Mutating a minibinder against a DUF302 protein

The target is a DUF302 domain-containing protein from Alphaproteobacteria, possibly a single domain of it, and the binder is a 64-residue minibinder.

Target sequence: MKSGGMVIIKSDATYNDTVFRLNEALEMHEIVPMAWIDHAELARAAGLSLRPLLLVVFGNPSVGTPLMRTRPALGIDLPLKLLVWEAEDSVWIGYNEMAWLAARHRLPNDRPELAAMRNAIQSVASQTAGERVRQ

Starting binder: MTLPPVIITRPGQPPEVYNPKRPRMSREELRALGVDDADENTLVTINVDADGNIRTKLYPRRRR

Backbone model:
Amino acid sequence: MKSGGMVIIKSDATYNDTVFRLNEALEMHEIVPMAWIDHAELARAAGLSLRPLLLVVFGNPSVGTPLMRTRPALGIDLPLKLLVWEAEDSVWIGYNEMAWLAARHRLPNDRPELAAMRNAIQSVASQTAGERVRQ
Amino acid sequence: MTLPPVIITRPGQPPEVYNPKRPRMSREELRALGVDDADENTLVTINVDADGNIRTKLYPRRRR
């Protein structure tokens, strides 16, 4: 499902299980997160409440650098990010659609770096959601 | 018992990541942080705030 330049996927599990899967997916892909930002925990520490909302930032300089070399402003949208949140009785996973990023930064759609990033984040997101693809 | 995956976050710093392929934290160190019985089926996150307060969250896998 797509919404405003984002891909949004429903998880088939609880929030806690989904977060475990996210870390497991990152480990399987040998990805080390560059940031692990738990917005709900940050809110709690500031005396506020927020339902579970986790942002994880990760990337591969070998993939992103060639693109940013020609389009430095792309650096505002890289590294890639994956968001996990709980809303009502559902758990969701979201990330920026690569076609949207390419259009925003006027990148040629056929760059192999875009395909590599798309494949990586789609694979992590699918694993995190519990499967997906086609049954 | 296999060590749990651990992610440690501190303000303004990249996360520290510990897992079976990158272990640098012993069972004793985990125990000191209040994570006595976690194993490979539980992700442990440890947040250290600007005042040095520690908060631990556990994300157990429910599926078998």

The target's site spans a helix bearing N16, D17, V19, F20, N23, E24 and E27, a loop and strand running through P33, W36 and D38, and a further helix bearing E41 and R44. All structures and outcomes here are computed, not measured. Each trial mutates the template, meaning the best design so far, and is compared with it.

1. How does the L43->H/R62->S variant compare with the template in affinity? It is predicted to fall far short. In the template, binder L43 sits on a strand against target F20, N23 and W36, while loop residue R62 only grazes target D17. The variant cannot be placed reliably. A polar histidine probably suits that largely aromatic patch less well than leucine, but the paired mutations leave the cause uncertain.

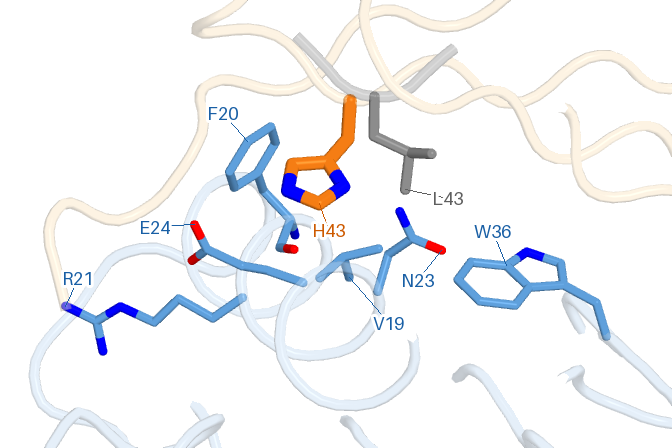
L43->H overlaid on the template's pose near target F20, N23 and W36, with the old side chain gray, the new one orange and target residues blue. Only one of the repeated predictions is pictured each time, with dashes for its possible hydrogen bonds; the description keeps to bonds found in a majority of the models.

2. Should we expect P15->L to leave binding intact, or change it? The prediction leaves it intact. The binder's loop proline rests on target P33, M34 and A35, and leucine keeps these contacts while also reaching W36. Elsewhere, binder R55 stops pressing against target E41. Either nonpolar side chain seems to serve here, and the template stays.

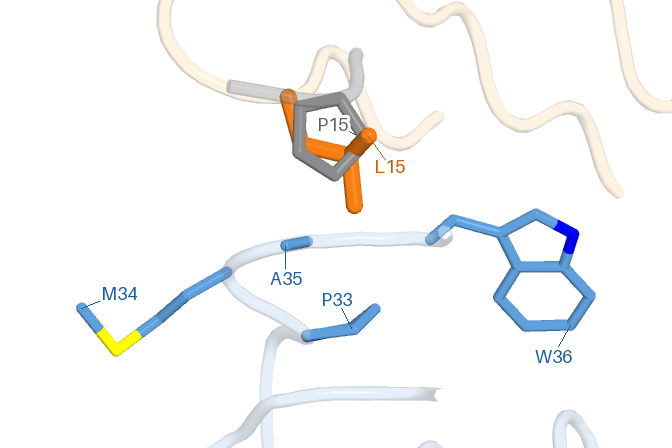
P15->L beside target P33, M34, A35 and W36.

3. What happens to binding with R63->W? It is modelled as roughly unchanged. Position 63 lies in the binder's tail, where neither arginine nor tryptophan holds a lasting contact with the target. A large aromatic ring presumably adds little without a surface to settle on, and the mutation is not kept.

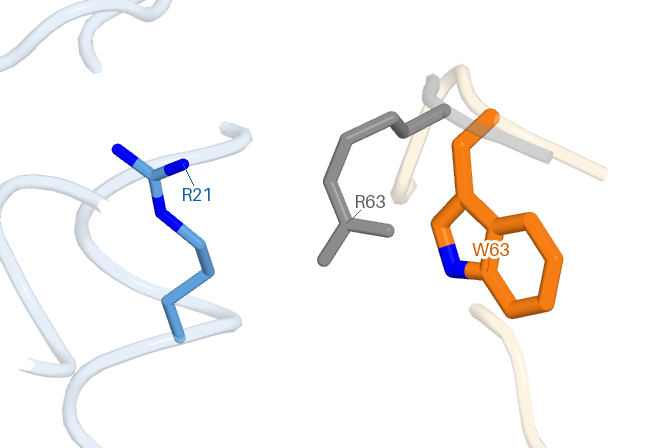
R63->W with target R21.

4. True or false: P60->F boosts affinity. False; predicted affinity drops sharply. Binder P60, on the last strand, lies against target N16, and with phenylalanine the model finds no dependable binding arrangement. The bulky, nonpolar ring may fit poorly beside this polar part of the target helix.

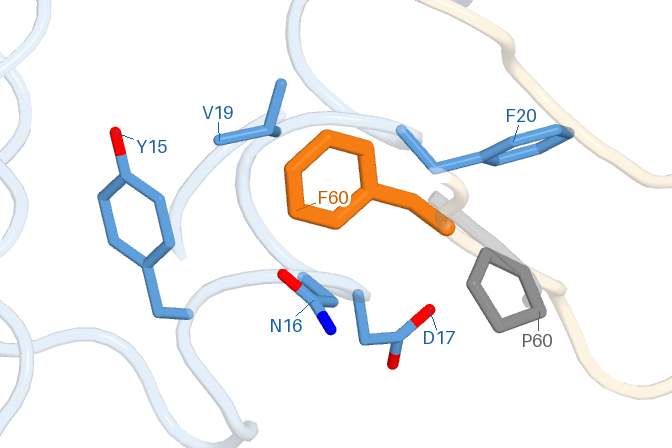
P60->F overlaid on the template's pose near target N16, D17 and F20.

5. Does the binder bind better with R55->K? No, about the same in the prediction. On the binder's last strand, R55 touches target E41 and R44, forming a salt bridge with E41 while sitting near the like charge of R44. Lysine still touches E41 and remains near R44, but loses the bridge. That bridge therefore seems to matter little, perhaps because repulsion offsets it. The template keeps R55.

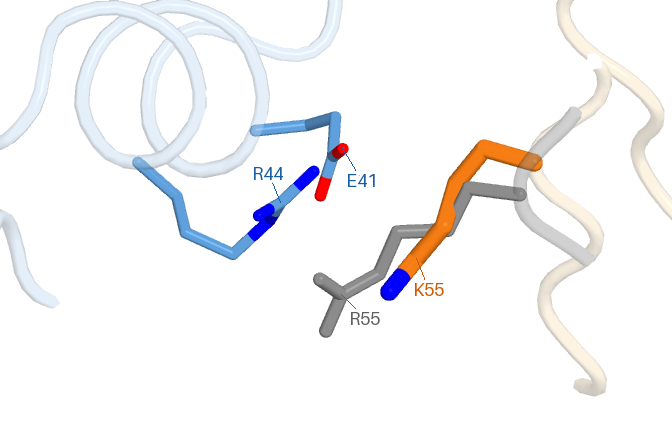
R55->K beside target E41 and R44.

6. How does R22->Q/Y59->V compare with the template? Its computed binding is far weaker. Binder R22, in a loop, just brushes target V32, while Y59 on the last strand lies against target N16 and V19. The variant has no trustworthy docked position. Valine is much shorter than tyrosine and may leave a gap against the helix, although the lost arginine could also contribute.

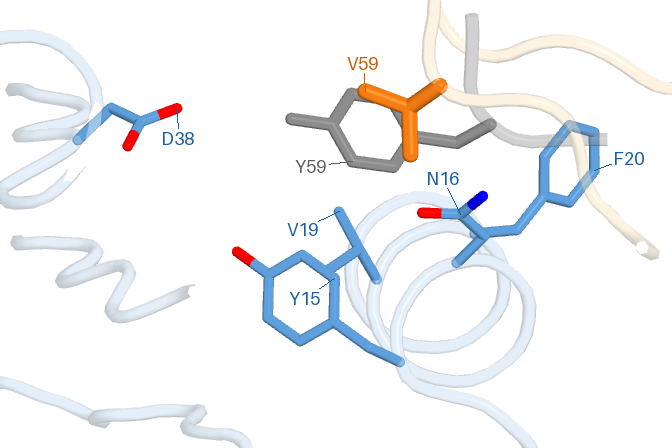
Y59->V with target Y15, N16, V19, F20 and D38.

7. Will P60->D leave binding intact, or change it? The model has it change for the better, and this variant becomes the template. Aspartate makes less contact with target N16 than proline does, so the gain seems to arise nearby. Binder R61 now meets target D17 in a salt bridge, and binder K57 bridges to target E41, while binder R55 lets go of E41 and R44. A small polar residue may let the strand settle differently, in a way that bulky phenylalanine does not.

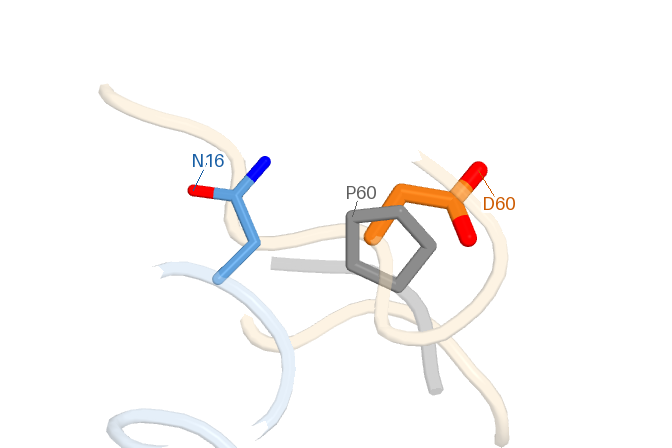
P60->D beside target N16.

8. What happens to binding with K57->M? It is predicted to weaken. Binder K57, on the last strand, both touches target E41 and pairs with its charge. Methionine preserves the touch but cannot form a salt bridge. Binder R55 picks up a bridge to E41, and binder Y59 loses contact with target N16. The positive charge appears more useful at 57 than at 55, and lysine stays.

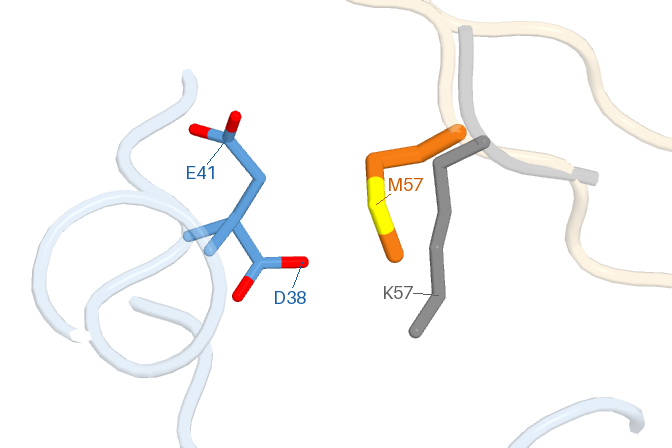
K57->M beside target D38 and E41.

9. True or false: N19->G raises affinity. True, computed affinity rises, and the mutation joins the template. The binder's loop asparagine rests against target E27, which glycine hardly reaches. Binder K21, however, gains a backbone hydrogen bond to E27, while binder P5 meets target F20 and binder V17 meets target V32. Glycine allows backbone angles that other residues resist, so it plausibly lets the loop lie closer to the target.

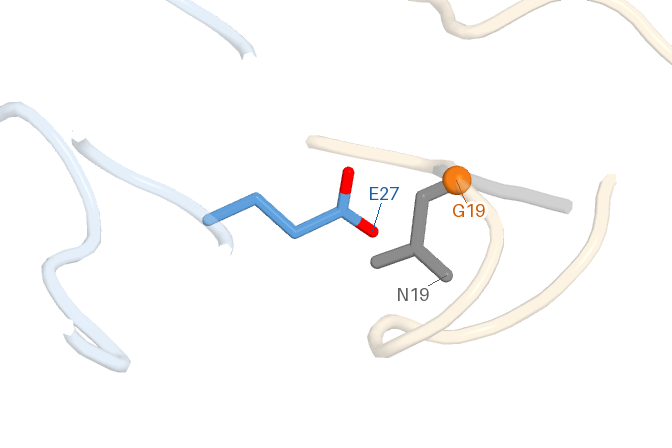
N19->G beside target E27.

10. Does the binder bind better with I7->N/P20->A? No, the prediction is worse. On the binder's first strand, I7 lies against target W36, whereas asparagine touches P33 instead. At binder loop position 20, a faint contact with target E27 gives way to faint ones with E30 and V32. Binder N47 gains a hydrogen bond to the W36 backbone, but binder P15 comes away from target P33, M34 and A35. Lost nonpolar contact is a likely cost, though it cannot be assigned to either mutation alone.

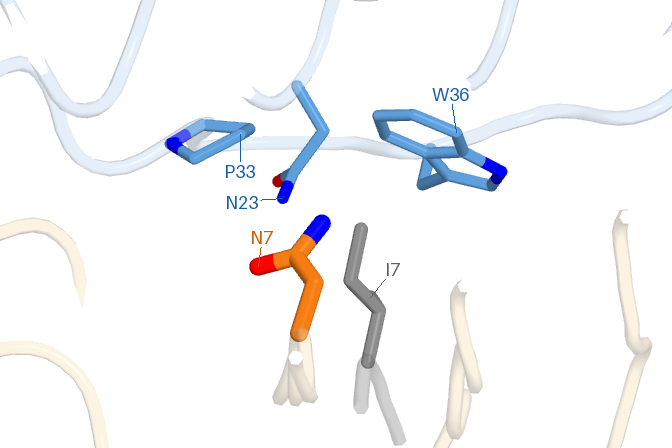
I7->N with target N23, P33 and W36.

11. How does K57->A compare with the template in affinity? It is expected to fall far short. In this template, binder K57 forms salt bridges with both target D38 and E41, and also lies against E41. Alanine holds no lasting contact at all. Methionine, which keeps some contact, costs less on its own template, suggesting that both the length and the charge of lysine count.

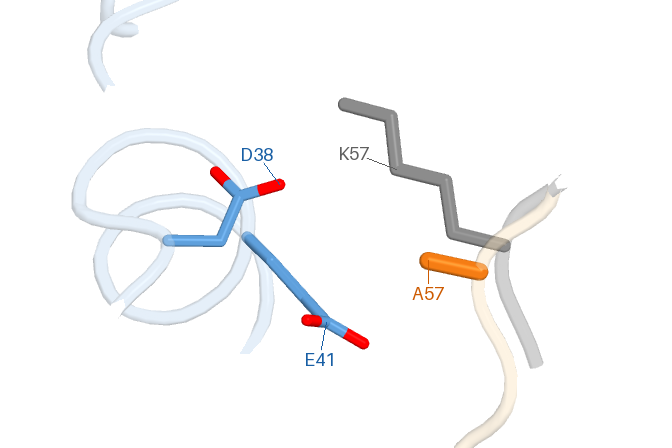
K57->A beside target D38 and E41.

12. Should we expect R64->L to leave binding intact? No, it changes for the worse in the model. The binder's final residue goes from skimming target T14 and N16 to resting on T14. Farther away, binder K57 loses its hold on target E41, binder R55 takes up E41 and R44, and binder R22 loses a hydrogen bond to target N23. These losses may outweigh the gains, but the contacts do not explain how a tail mutation brings them about.

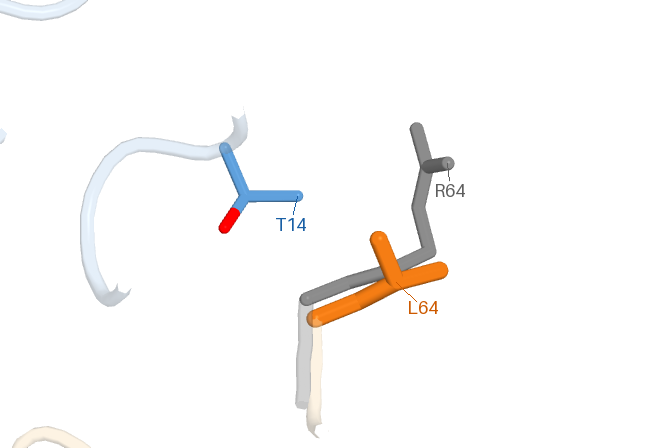
R64->L beside target T14.

13. What happens to binding with Y59->R? Predicted binding becomes much weaker. Binder Y59 here lies against target Y15, N16 and V19 and makes a hydrogen bond to D38. With arginine, the model cannot settle on a binding mode. This lone mutation shows that the position matters. Neither arginine nor the earlier valine offers a flat ring tipped with a hydroxyl, which is probably what this spot suits.

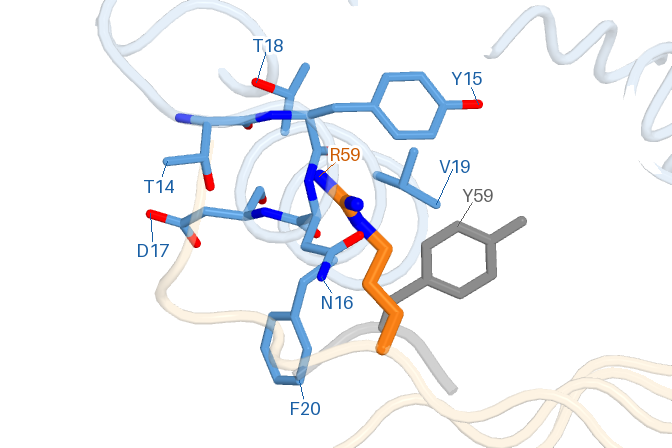
Y59->R overlaid on the template's pose near target Y15, N16, V19 and F20.

14. True or false: T45->I boosts affinity. False; computed affinity stays level. Threonine and isoleucine, both branched near the backbone, each reach target W36 from the binder's third strand. Binder L43 gains contact with target F20, and binder R55 with target E41 and R44, to no net benefit. Extra nonpolar bulk seems tolerated but unnecessary, so T45 remains.

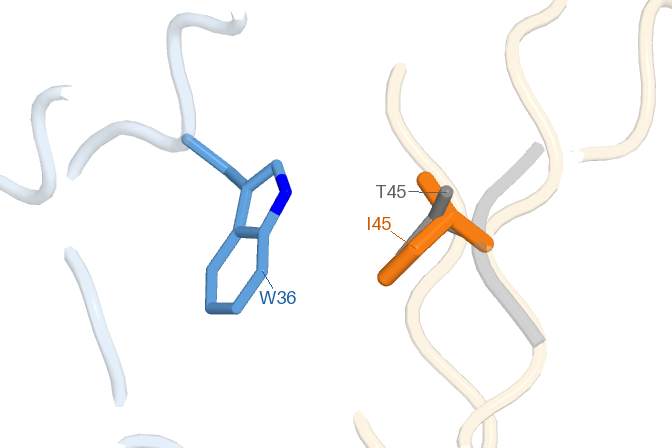
T45->I beside target W36.

15. Does the binder bind better with P15->L/T42->I? Yes, it is predicted to, and both mutations enter the template. Binder L15 covers target P33, M34 and A35 just as proline does. On the third strand, I42 only grazes target F20, like the threonine it replaces, but neighbouring L43 gains contact with that ring. Better cover of F20 may help, although the same gain brings no benefit in trial 14. P15->L alone is neutral on an earlier template and T42->I is untested alone, so neither can take the credit.

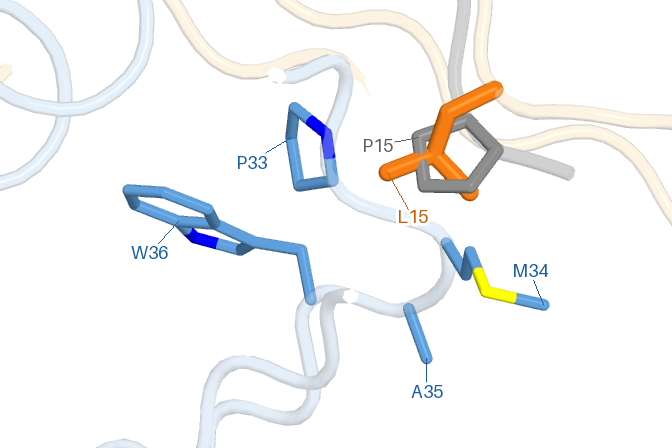
P15->L with target P33, M34, A35 and W36.

16. How does I42->D/R61->H compare with the template? Its predicted affinity is far lower. Binder I42 lies at the edge of target F20. Binder R61, in the tail, touches target D17 and F20 and forms salt bridges with D17 and E24, despite the like charge of target R21 nearby. The variant yields no reliable complex. Shorter, mostly neutral histidine is unlikely to keep those bridges, and aspartate puts a charge near an aromatic ring, so either mutation or both could be responsible.

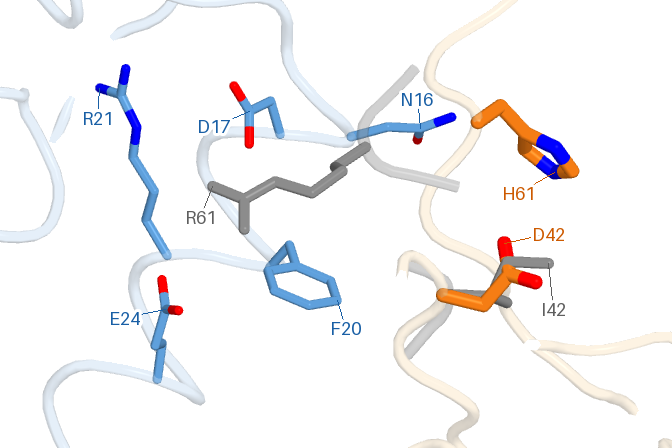
I42->D/R61->H overlaid on the template's pose near target D17, F20, R21 and E24.

The best design overall is the template from trial 15, carrying P15->L/N19->G/T42->I/P60->D. It is predicted to bind far better than the starting binder, and its interface is modelled with confidence.

Final binder: MTLPPVIITRPGQPLEVYGPKRPRMSREELRALGVDDADENILVTINVDADGNIRTKLYDRRRR

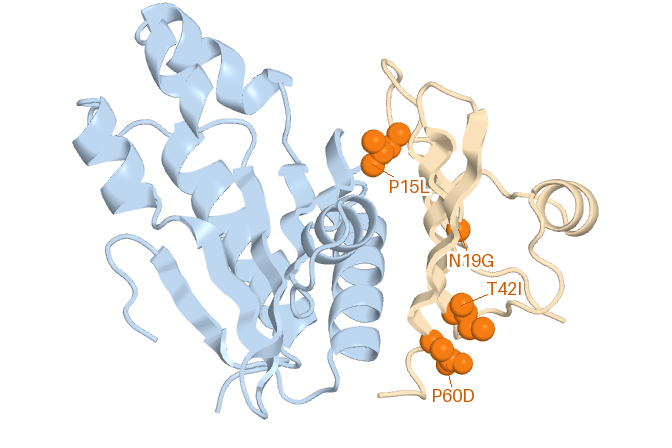
The whole final complex, with the target pale blue, the binder pale orange and side chains that differ from the start as orange spheres.

Against this target, the predictions favor nonpolar cover of the middle of the site. Binder P5 and L43 meet target F20, binder I7, L43 and T45 meet target W36, and binder L15 and V17 cover the target stretch from V32 to A35. Proline or leucine serves at binder position 15, and threonine or isoleucine at 45.

Around that patch, they favor long, positive side chains facing the target's acids: binder K57 for D38 and E41, and binder R61 for D17 and E24, though R61 is never mutated alone. They also favor tyrosine at binder position 59, against target V19 and W36 and hydrogen bonded to D38. Glycine at binder position 19 and aspartate at 60 appear to help through their neighbours, including the loop whose K21 and R22 hydrogen bond to target E27, N23 and I31.

The predictions argue against removing the charge at binder position 57, replacing the ring at 59, or placing phenylalanine at 60 or leucine at 64. On evidence from paired mutations only, they also discourage polar residues at binder positions 7, 42 and 43.